# Designing a nanobody against a DUF3892 domain-containing protein

The target is a DUF3892 domain-containing protein from Bacillales.

Target sequence: MSNKWADYLISAVRYHNNEDYIEELAVHVDNGESVGASSSWSRQKVVSSINKGSTFFTIYKQNTQWTKGAKVEVRIIDSENYLRTDSNRIKKDNLGQLPKY

Starting nanobody: QVQLQESGGGLVQAGGSLRLSCAASGRTDNIITMGWFRQAPGKEREFVAAINWNDGRTNYADSVKGRFTISRDNAKNTVYLQMNSLKPEDTAVYYCAAEDVGSPEPDSDYWGQGTQVTVSS

Co-folded model of the target and the binder:
């Protein structure tokens, strides 16, 4: 428990053309001691998972080590879901400076 | 695949308690989180509680915090929902759900058939 940050961790994102929506995310199960291989999850899967009570943090690889980022939340703006790590009410997904793929 | 079987629903008076069970069977290797949802007549299905299968971390909807407790028994592949201080507003069909981390889409997640909980005043 002391080594885990969340249920799942996000290391990279693939945006839709105009960067308003994330299409897919690189998701890892948080096993505490290490970060294993990622699986590609659709945006809809991540939103559904958060709405089912699972927690997500972004992570950043610096050299050979993973650093904890910020909690990922679903923001509802004008009846649309957005994935964000901040409290701003901008109609755009934004998980910070994650690598894009 | 994974099969989820709920049990423990029924009729109970307000202020009473009830314990729901959800037994998971099949290929459970890709299940990290399990949880409970409920749907009252004429309303959309809503989140109730979730538990991380591996480390036991829990999360609750605000409407049930302090009254409901989710727990697990890994030896029996079973998740429980202890519901205390029940109110008529808790009347709903309660569904067990499990998330398959190996699938990129939410439609591959597993749902039980539901168990009715009725709280009379």
């Amino acid at each position: 428990m002391s080594n885990k940050w969340a249920d799942y961790l996000i290391s990279a994102v693939r945006y839709h053309n105009n960067e308003d929506y994330i299409e897919e995310l690189a998701v890892h199960v948080d096993n505490g001691e290490s970060v294993g291989a990622s699986s590609s999850w659709s945006r809809q899967k991540v939103v559904s998972s958060i709405n089912k009570g699972s927690t997500f943090f972004t992570i950043y690889k610096q050299n050979t080590q993973w650093t904890k980022g910020a909690k990922v939340e679903v923001r509802i703006i004008d009846s649309e879901n957005y994935l964000r790590t901040d409290s701003n009410r901008i109609k755009k997904d934004n998980l910070g400076q994650l690598p894009k793929y | 695949q994974v099969q989820l079987q709920e049990s423990g629903g029924g009729l109970v008076q307000a202020g009473g308690s009830l314990r729901l069970s959800c037994a998971a069977s099949g290929r459970t290797d890709n299940i990290i989180t399990m949880g409970w949802f409920r749907q009252a007549p004429g309303k959309e299905r809503e989140f109730v509680a979730a538990i991380n299968w591996n480390d036991g971390r829990t999360n609750y909807a605000d409407s049930v915090k302090g009254r409901f407790t989710i727990s697990r028994d890994n030896a029996k592949n079973t998740v429980y929902l202890q519901m205390n201080s029940l109110k008529p507003e808790d009347t709903a069909v309660y569904y067990c759900a499990a998330e398959d981390v190996g699938s990129p889409e939410p439609d591959s997640d597993y749902w039980g058939q539901g168990t009715q909980v009725t709280v009379s005043s």

Residues are numbered sequentially along each chain shown. Every structure and every effect on binding described here was computed, not measured in a laboratory.

## CDR3 beside Ser42 and Lys45

The first round paired two CDR3 substitutions, Ser103→Asp and Glu105→Asp. Together they were predicted to weaken binding greatly, so the starting design remained the current lead. In that design, the backbone of Ser103 hydrogen-bonded to target Lys45, and the side chain of Glu105 hydrogen-bonded to target Ser42. The model could not place either new residue reliably. Aspartate keeps glutamate's charge but is shorter, so it may not have reached Ser42; the pair was not separated.

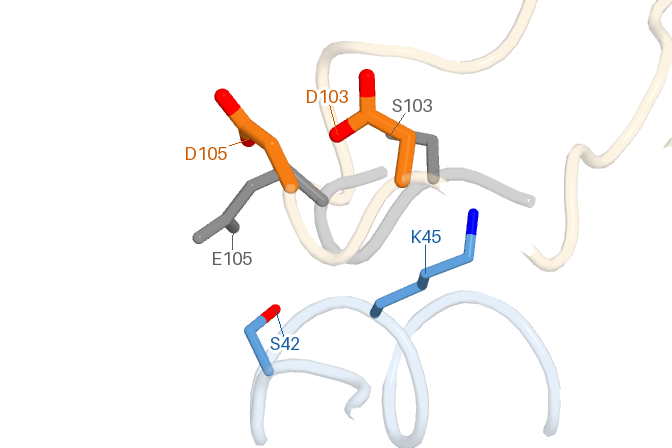
Ser103→Asp and Glu105→Asp near target Ser42 and Lys45, with the old side chains in gray, the new ones in orange and the target's residues in blue. Dashes in these pictures mark polar contacts in a single prediction; the text goes by what most predictions agree on, which may be fewer bonds.

## CDR2 and the Ser42 side of CDR3

The next round combined Asp55→Glu and Arg57→Val in CDR2 with Pro104→Ser and Glu105→Asp in CDR3. The set was far inferior by the score and was dropped. Before the change, Asp55 formed a salt bridge with target Lys4 while sitting close to the like-charged Asp7, Arg57 lay against Ala6, and Pro104 and Glu105 both bonded to Ser42, the proline through its backbone. No dependable arrangement emerged for the replacements. Valine is shorter than arginine and uncharged, which may have cost contact at the Ala6 edge, though any of the four could be responsible.

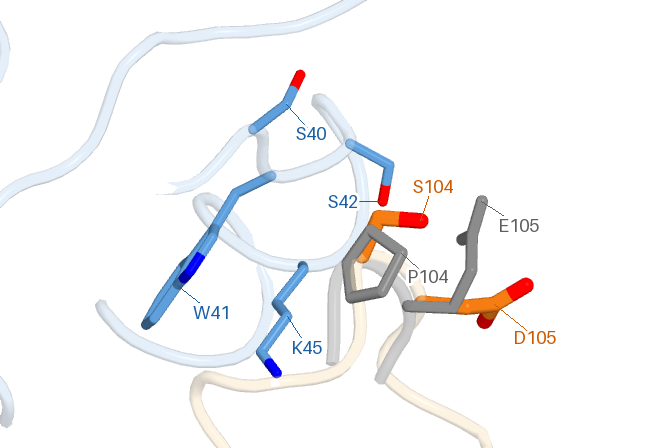
Pro104→Ser and Glu105→Asp near target Ser40, Trp41, Ser42 and Lys45.

Another round tested Asp55→Tyr, Arg57→Pro, Asp100→Asn and Ser103→Thr on the same lead. This combination was computed to be strongly unfavorable, and the lead did not change. Asp100 and Ser103 had each used their backbone to hydrogen-bond to target Lys45, so their side chains were not the groups making those bonds. At position 55, by contrast, tyrosine removed the negative charge that had paired with Lys4, a likely part of the loss. The new contacts could not be modelled with confidence, and the four effects remain tangled.

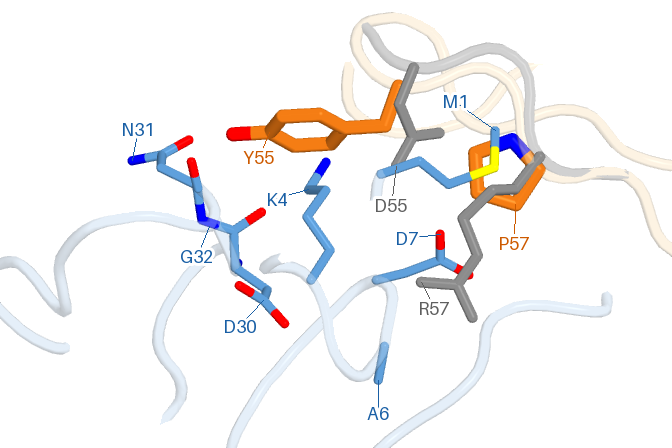
Arg57→Pro and Asp55→Tyr, laid onto the earlier design's pose, near target Lys4, Ala6, Asp7 and Asp30.

Asn59→Ser in CDR2 and Pro106→Arg in CDR3 were then tried together. Binding was predicted to weaken greatly, and neither substitution was kept. The Asn59 side chain had hydrogen-bonded to the backbone of target Gly53, while Pro106 had rested against Gln44, Lys45 and Ser48. Where the new side chains would sit was unclear. Serine is polar like asparagine but shorter, so it may have fallen short of Gly53; the arginine's share cannot be told apart.

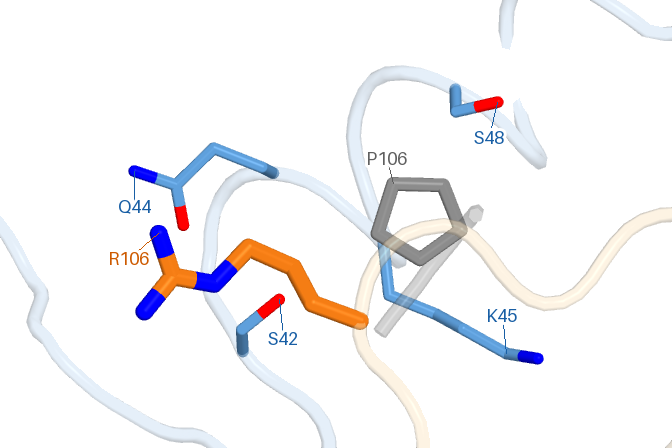
Pro106→Arg, laid onto the earlier design's pose, near target Ser42, Gln44, Lys45 and Ser48.

## All three loops around Lys52 and Trp41

The following round changed four positions: Thr33→Ile in CDR1, Asn59→Gln in CDR2, and Val101→Pro and Gly102→Tyr in CDR3. The combination was predicted to strengthen binding greatly, and all four substitutions were carried forward in a new current lead.

Thr33 had hydrogen-bonded to target Tyr8 and Ser54; Ile33 gave that up and lay against Lys52 instead. Gln59 now covered Lys52 as well as Gly53. Pro101 kept the backbone hydrogen bond to Trp41 that Val101 had made, but its packing moved from Tyr8 and Trp41 to Val29. Tyr102 only grazed Val29 and Ser39, where glycine had made no lasting contact.

Elsewhere, the unchanged Glu99 gained a salt bridge with Lys52, Arg57 a hydrogen bond to the backbone of Gly53, and the Ser103 side chain a hydrogen bond to Lys45. Asp55 lost its salt bridge with Lys4. The new pairing of opposite charges at Lys52 may have helped, but no single substitution can be credited.

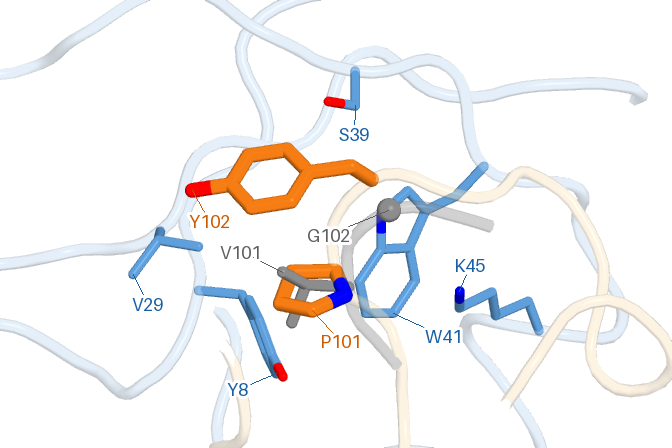
Val101→Pro and Gly102→Tyr near target Tyr8, Val29, Ser39, Trp41 and Lys45.

## Glu99 and its neighbors in CDR3

From this lead, a round introduced Glu99→Lys, Tyr102→Phe, Ser103→Arg and Asp109→Pro. It was far inferior by the score, and the lead stood. Glu99 had been a hub, hydrogen-bonding to target Tyr8 and Ser49, lying against Trp41 and forming the salt bridge with Lys52; Asp109 had paired with Lys45. The altered loop had no trustworthy placement. Lysine at 99 would put like charge toward Lys52, a plausible source of trouble, although the other three changes were present too.

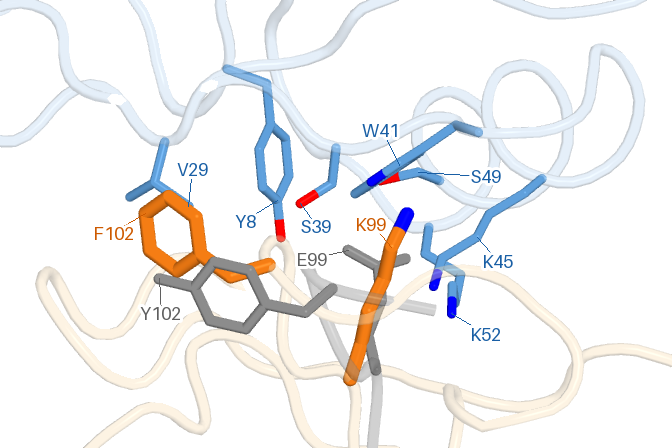
Glu99→Lys and Tyr102→Phe, laid onto the earlier design's pose, near target Tyr8, Trp41, Ser49 and Lys52.

Ala50→Gly, Pro101→Asp, Glu105→Tyr and Pro106→Ala came next as a set. The computed effect was strongly unfavorable, and none was retained. Ala50 had touched target Lys52, Pro101 had met Val29 and Trp41, Glu105 had bonded to Ser42, and Pro106 had covered Gln44 and Lys45. The model gave no firm view of what replaced these contacts. Glycine and alanine are smaller than the residues they replaced, so they may have covered less of the target, but the round cannot isolate that.

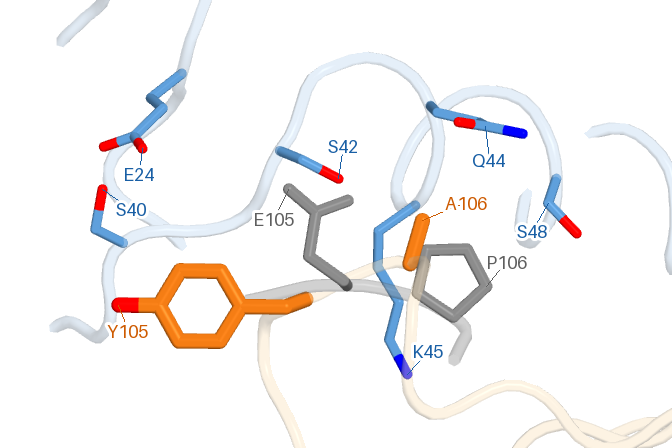
Pro106→Ala and Glu105→Tyr near target Glu24, Ser42, Gln44, Lys45 and Ser48.

The next set was Asn52→Tyr, Arg57→Ala, Glu99→Val and Tyr102→Thr. Binding was predicted to become much weaker, leaving the lead as it was. Asn52 had hydrogen-bonded to target Asp7. Arg57 had formed a salt bridge with the same Asp7, and Glu99 one with Lys52. Alanine and valine carry no charge, so both salt bridges would be impossible, which probably mattered. The new poses were too uncertain to show more.

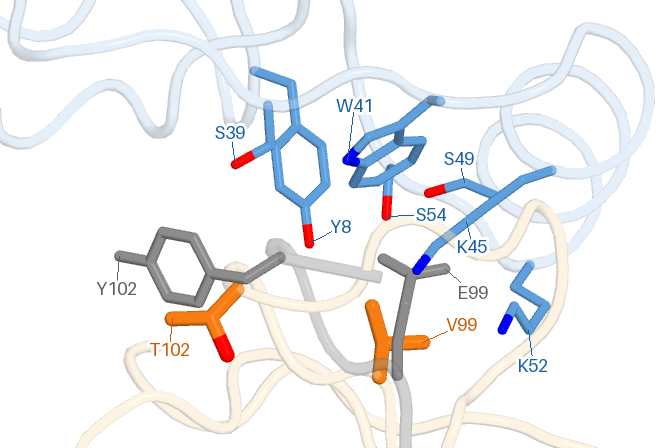
Glu99→Val and Tyr102→Thr, laid onto the earlier design's pose, near target Tyr8, Trp41, Ser49 and Lys52.

Glu99→Ile was then paired with Pro104→Gly. The pair was far inferior by the score and was set aside. Isoleucine could still offer a greasy surface to target Trp41, but it can neither hydrogen-bond through its side chain to Tyr8 and Ser49 nor pair with the charge of Lys52. That is a reasonable partial explanation. Pro104, whose backbone had bonded to Ser42, changed at the same time, and neither new residue was placed convincingly.

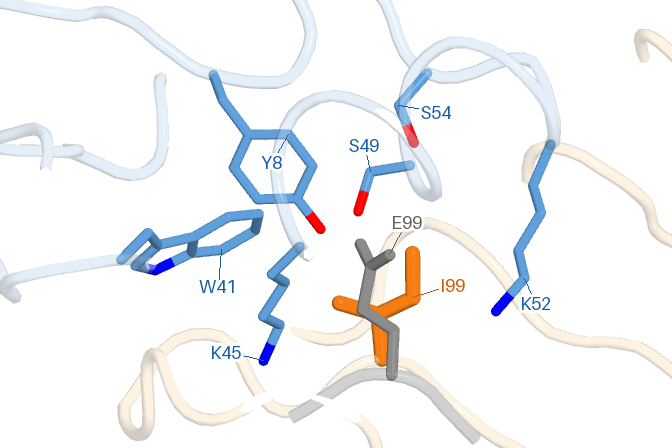
Glu99→Ile near target Tyr8, Trp41, Ser49 and Lys52.

## The stretch from Asp100 to Pro106

One round joined Asp100→Glu with Pro104→Ala. It was predicted to weaken binding plainly, and the lead was unchanged. Glu100 kept the backbone hydrogen bond to target Lys45, but Ala104 lost both of the backbone links that Pro104 had made to Ser42. Ile33 also came away from Lys52, the Ser103 side chain let go of Lys45, and Asp109 switched its salt bridge from Lys45 to Lys52. The lost hold on Ser42 may explain part of the drop.

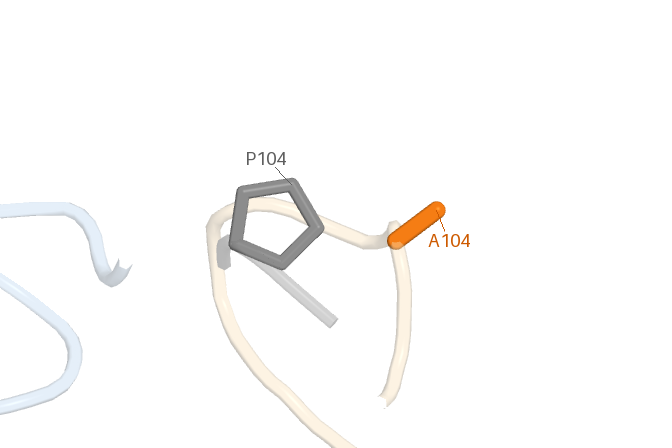
Pro104→Ala, with the old binder laid onto the new pose and no target residue close enough to be drawn.

Asp100→Glu appeared again, this time with Pro106→Ala. The computed result was strongly unfavorable, and neither change was adopted. Glu100 again held Lys45 through its backbone, while the smaller Ala106 kept Lys45 but lost Gln44. Ile33 and the Ser103 side chain lost the same contacts as in the previous round, and Asp109 added Lys52. Since Asp100→Glu was common to both rounds, the larger penalty suggests that alanine cost more at 106 than at 104 in this setting. The modest contact changes do not fully account for its size.

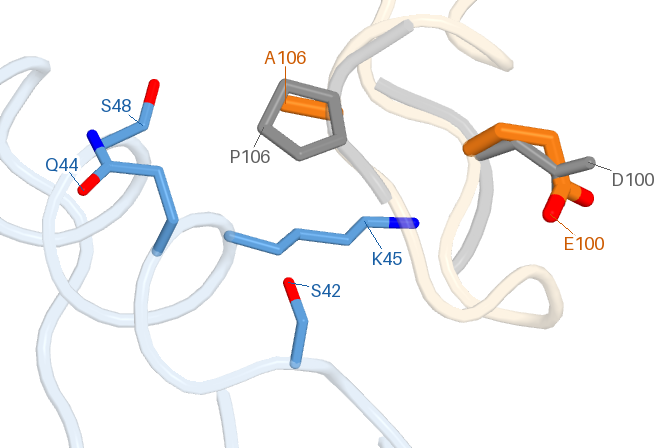
Pro106→Ala and Asp100→Glu near target Ser42, Gln44, Lys45 and Ser48.

## CDR1, CDR2 and CDR3 together

Ile33→Glu in CDR1 was combined with Pro101→Tyr in CDR3. Together they were predicted to weaken binding greatly, so the lead held. Ile33 had lain against target Lys52, and Pro101 had touched Val29 while its backbone bonded to Trp41. A glutamate near a lysine might have looked attractive on charge alone, yet no stable picture of it emerged. Tyrosine is much larger than proline and may not have fitted, but the contacts cannot settle the matter.

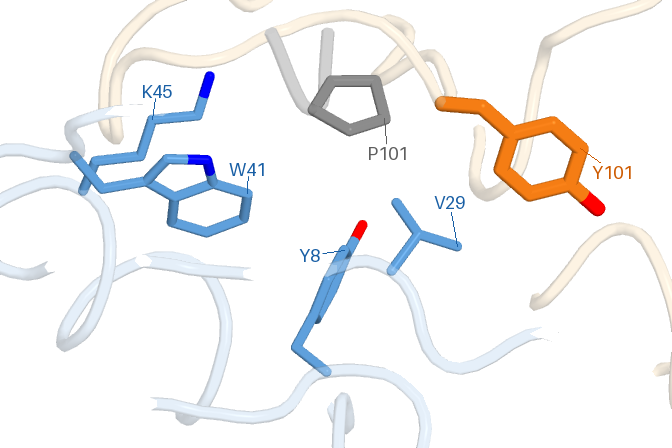
Pro101→Tyr, laid onto the earlier design's pose, near target Tyr8, Val29, Trp41 and Lys45.

Ile33→Leu, Ala50→Pro, Arg57→Tyr and Pro104→Leu formed the next set. It was far inferior by the score and went no further. The lead's Ile33 and Ala50 both touched target Lys52, Arg57 bridged to Asp7 and bonded to the backbone of Gly53, and Pro104 held Ser42. Tyrosine lacks arginine's positive charge, so the salt bridge with Asp7 would be gone, one likely cost among several. The replacements' own contacts could not be resolved.

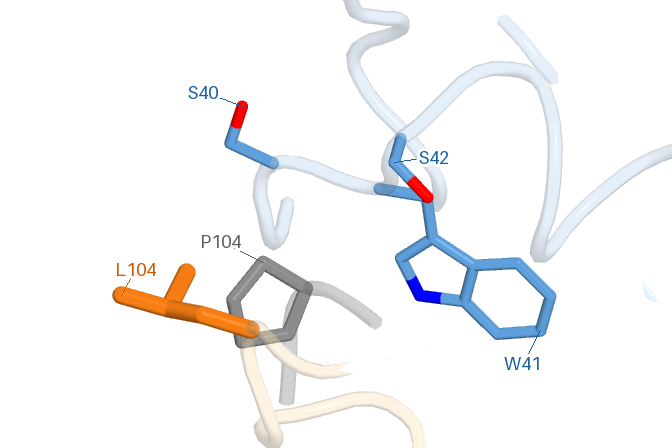
Pro104→Leu near target Ser40, Trp41 and Ser42.

A round with Asp100→Ile and Pro106→Arg followed. It was computed to be strongly unfavorable, and the lead remained in place. Ile100 preserved the backbone hydrogen bond to target Lys45, and Arg106 left Gln44 and Lys45 to form a salt bridge with Glu24. Ile33 also reached Ser54, and the backbone of Pro101 bonded to Ser39. Against this, Ser103 lost both its hydrogen bonds to Lys45, and Gln59 lost Gly53. The new salt bridge apparently did not make up for what was lost.

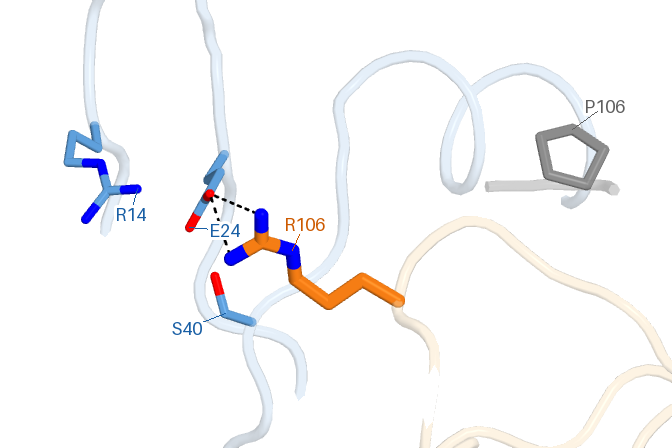
Pro106→Arg, with the old binder laid onto the new pose, near target Arg14, Glu24 and Ser40.

Ala50→Met, Asp100→Phe, Pro101→Leu and Glu105→Arg were tested together. The prediction was much weaker binding, and all four were discarded. These positions had served target Lys52, Lys45, Val29 with Trp41, and Ser42, respectively. Methionine, phenylalanine and leucine are all bulkier than the residues they replaced, so crowding is a fair suspicion. The model offered no dependable pose to test it.

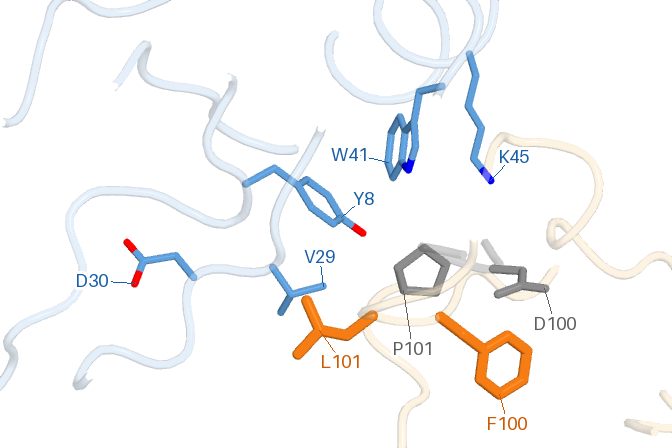
Pro101→Leu and Asp100→Phe, laid onto the earlier design's pose, near target Tyr8, Val29, Trp41 and Lys45.

Arg57→Trp and Pro104→Gln made up another round. The pair was far inferior by the score, and the lead was kept. Tryptophan is large and aromatic but uncharged, so it could not replace arginine's salt bridge with target Asp7. Pro104 had bonded to Ser42 through its backbone, and whether Gln104 did so could not be determined. The two effects were not separated.

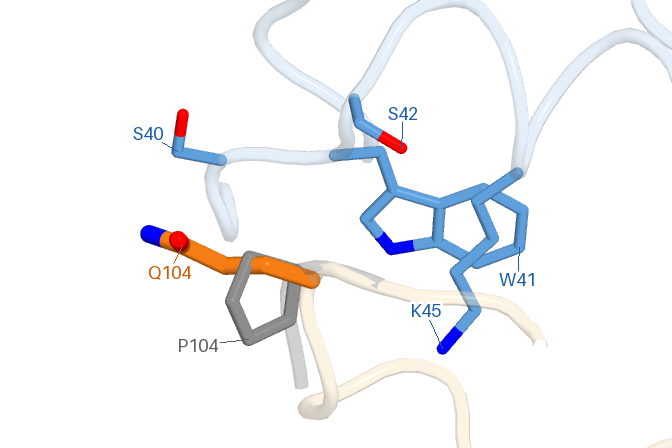
Pro104→Gln near target Ser40, Trp41, Ser42 and Lys45.

Ile33→Pro, Arg57→Lys, Asp100→Leu and Glu105→Val were then introduced at once. Binding was predicted to weaken greatly, and the lead stayed. Lysine retained the positive charge opposite target Asp7, but that did not rescue the set. Valine's side chain cannot hydrogen-bond to Ser42 as Glu105 had done, which may be part of the reason. No clear pose was available for any of the four.

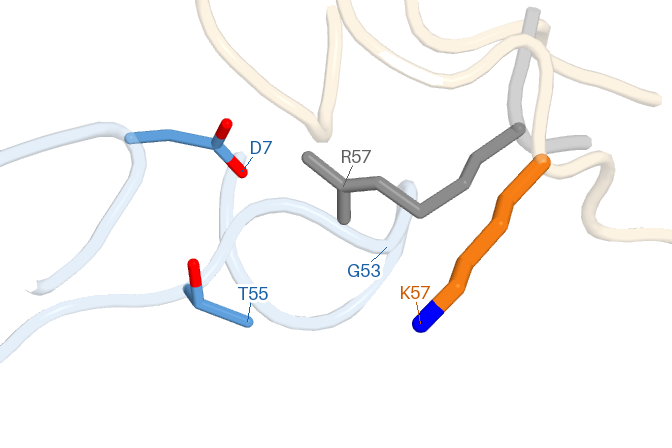
Arg57→Lys, laid onto the earlier design's pose, near target Asp7, Gly53 and Thr55.

## CDR2 and the far end of CDR3

Asn54→Arg in CDR2 was paired with Pro106→Gln in CDR3. The pair was predicted to strengthen binding plainly, and both substitutions were carried into a new current lead. Asn54 had made no lasting contact. Arg54 formed a salt bridge with target Asp7, hydrogen-bonded through its side chain to the backbone of Asp30, and lay along Lys4 despite the like charge there. Gln106 gave up Gln44 and Lys45 for a hydrogen bond to Ser48, and Pro101 now also touched Tyr8. The attraction between Arg54 and Asp7 is a likely contributor, though the round does not isolate it.

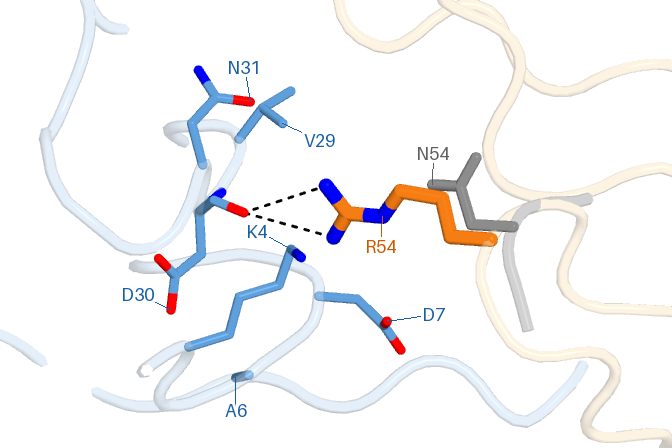
Asn54→Arg near target Lys4, Asp7, Val29 and Asp30.

A further round placed Pro104→Phe beside Glu105→Val. It was computed to be strongly unfavorable, and the lead was left intact. Both new residues lost their predecessors' hydrogen bonds to target Ser42 and found no steady partner. Ile32 also left Val29, Ile33 left Lys52, and Arg54 no longer lay along Lys4. Pro101 gained contact with Ser39 and Trp41, evidently not enough to compensate. Losing the hold on Ser42 probably contributed.

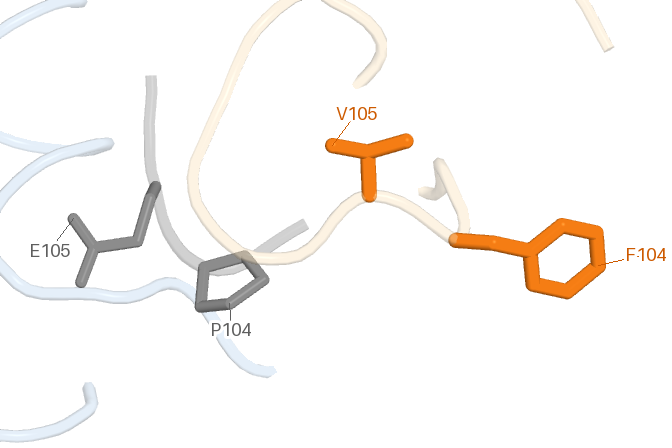
Pro104→Phe and Glu105→Val, with the old binder laid onto the new pose and no target residue close enough to be drawn.

## The complete interface

The best design overall was the lead carrying Thr33→Ile, Asn54→Arg, Asn59→Gln, Val101→Pro, Gly102→Tyr and Pro106→Gln. Its binding was predicted to be far stronger than the starting design's, and its modelled interface was moderately confident.

Final nanobody: QVQLQESGGGLVQAGGSLRLSCAASGRTDNIIIMGWFRQAPGKEREFVAAINWRDGRTQYADSVKGRFTISRDNAKNTVYLQMNSLKPEDTAVYYCAAEDPYSPEQDSDYWGQGTQVTVSS

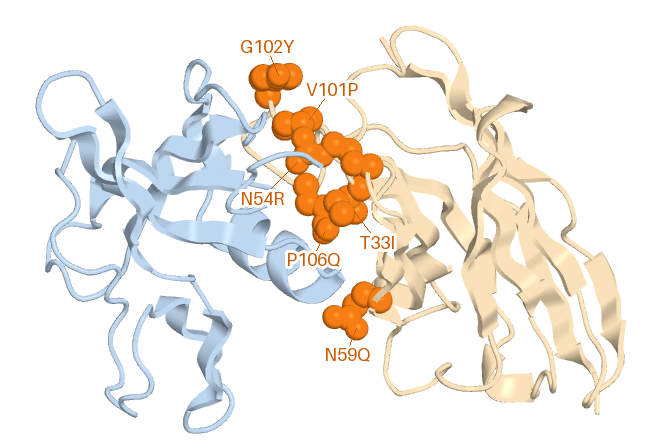
The whole final complex, with the target in pale blue, the binder in pale orange, and the side chains that differ from the start as orange spheres.

## What this target wants from a binder

The predictions favor a binder that answers the target's charges. Near Lys52 and Lys45, they favor acidic residues: Glu99 and Asp109 fill that role, and every set that replaced Glu99 with lysine, valine or isoleucine scored far worse. Near Asp7, they favor arginine at 54 and 57. All six replacements of Arg57, including lysine, belonged to losing sets, but always with other changes.

Around Ser42, the predictions favor keeping Pro104 and Glu105. Every tested alternative at either position sat in a losing combination, including the shorter aspartate at 105. Position 106 is less strict: glutamine came with a gain, whereas alanine and arginine came with large losses.

Along Lys52, isoleucine at 33 and glutamine at 59 belonged to an improved set. Glutamate, leucine and proline at 33, and the shorter serine at 59, did not. Small Ala50 is also best left alone on present evidence. At 101 and 102, proline and tyrosine are the favored pair, though their separate contributions are unknown.

What to avoid, then, is positive charge at 99, loss of the Ser42 contacts, and trading established bonds for one new salt bridge, as Arg106 did with Glu24. Because most substitutions were tested in company, these are leanings rather than rules, and single changes would be the clearest way to test them.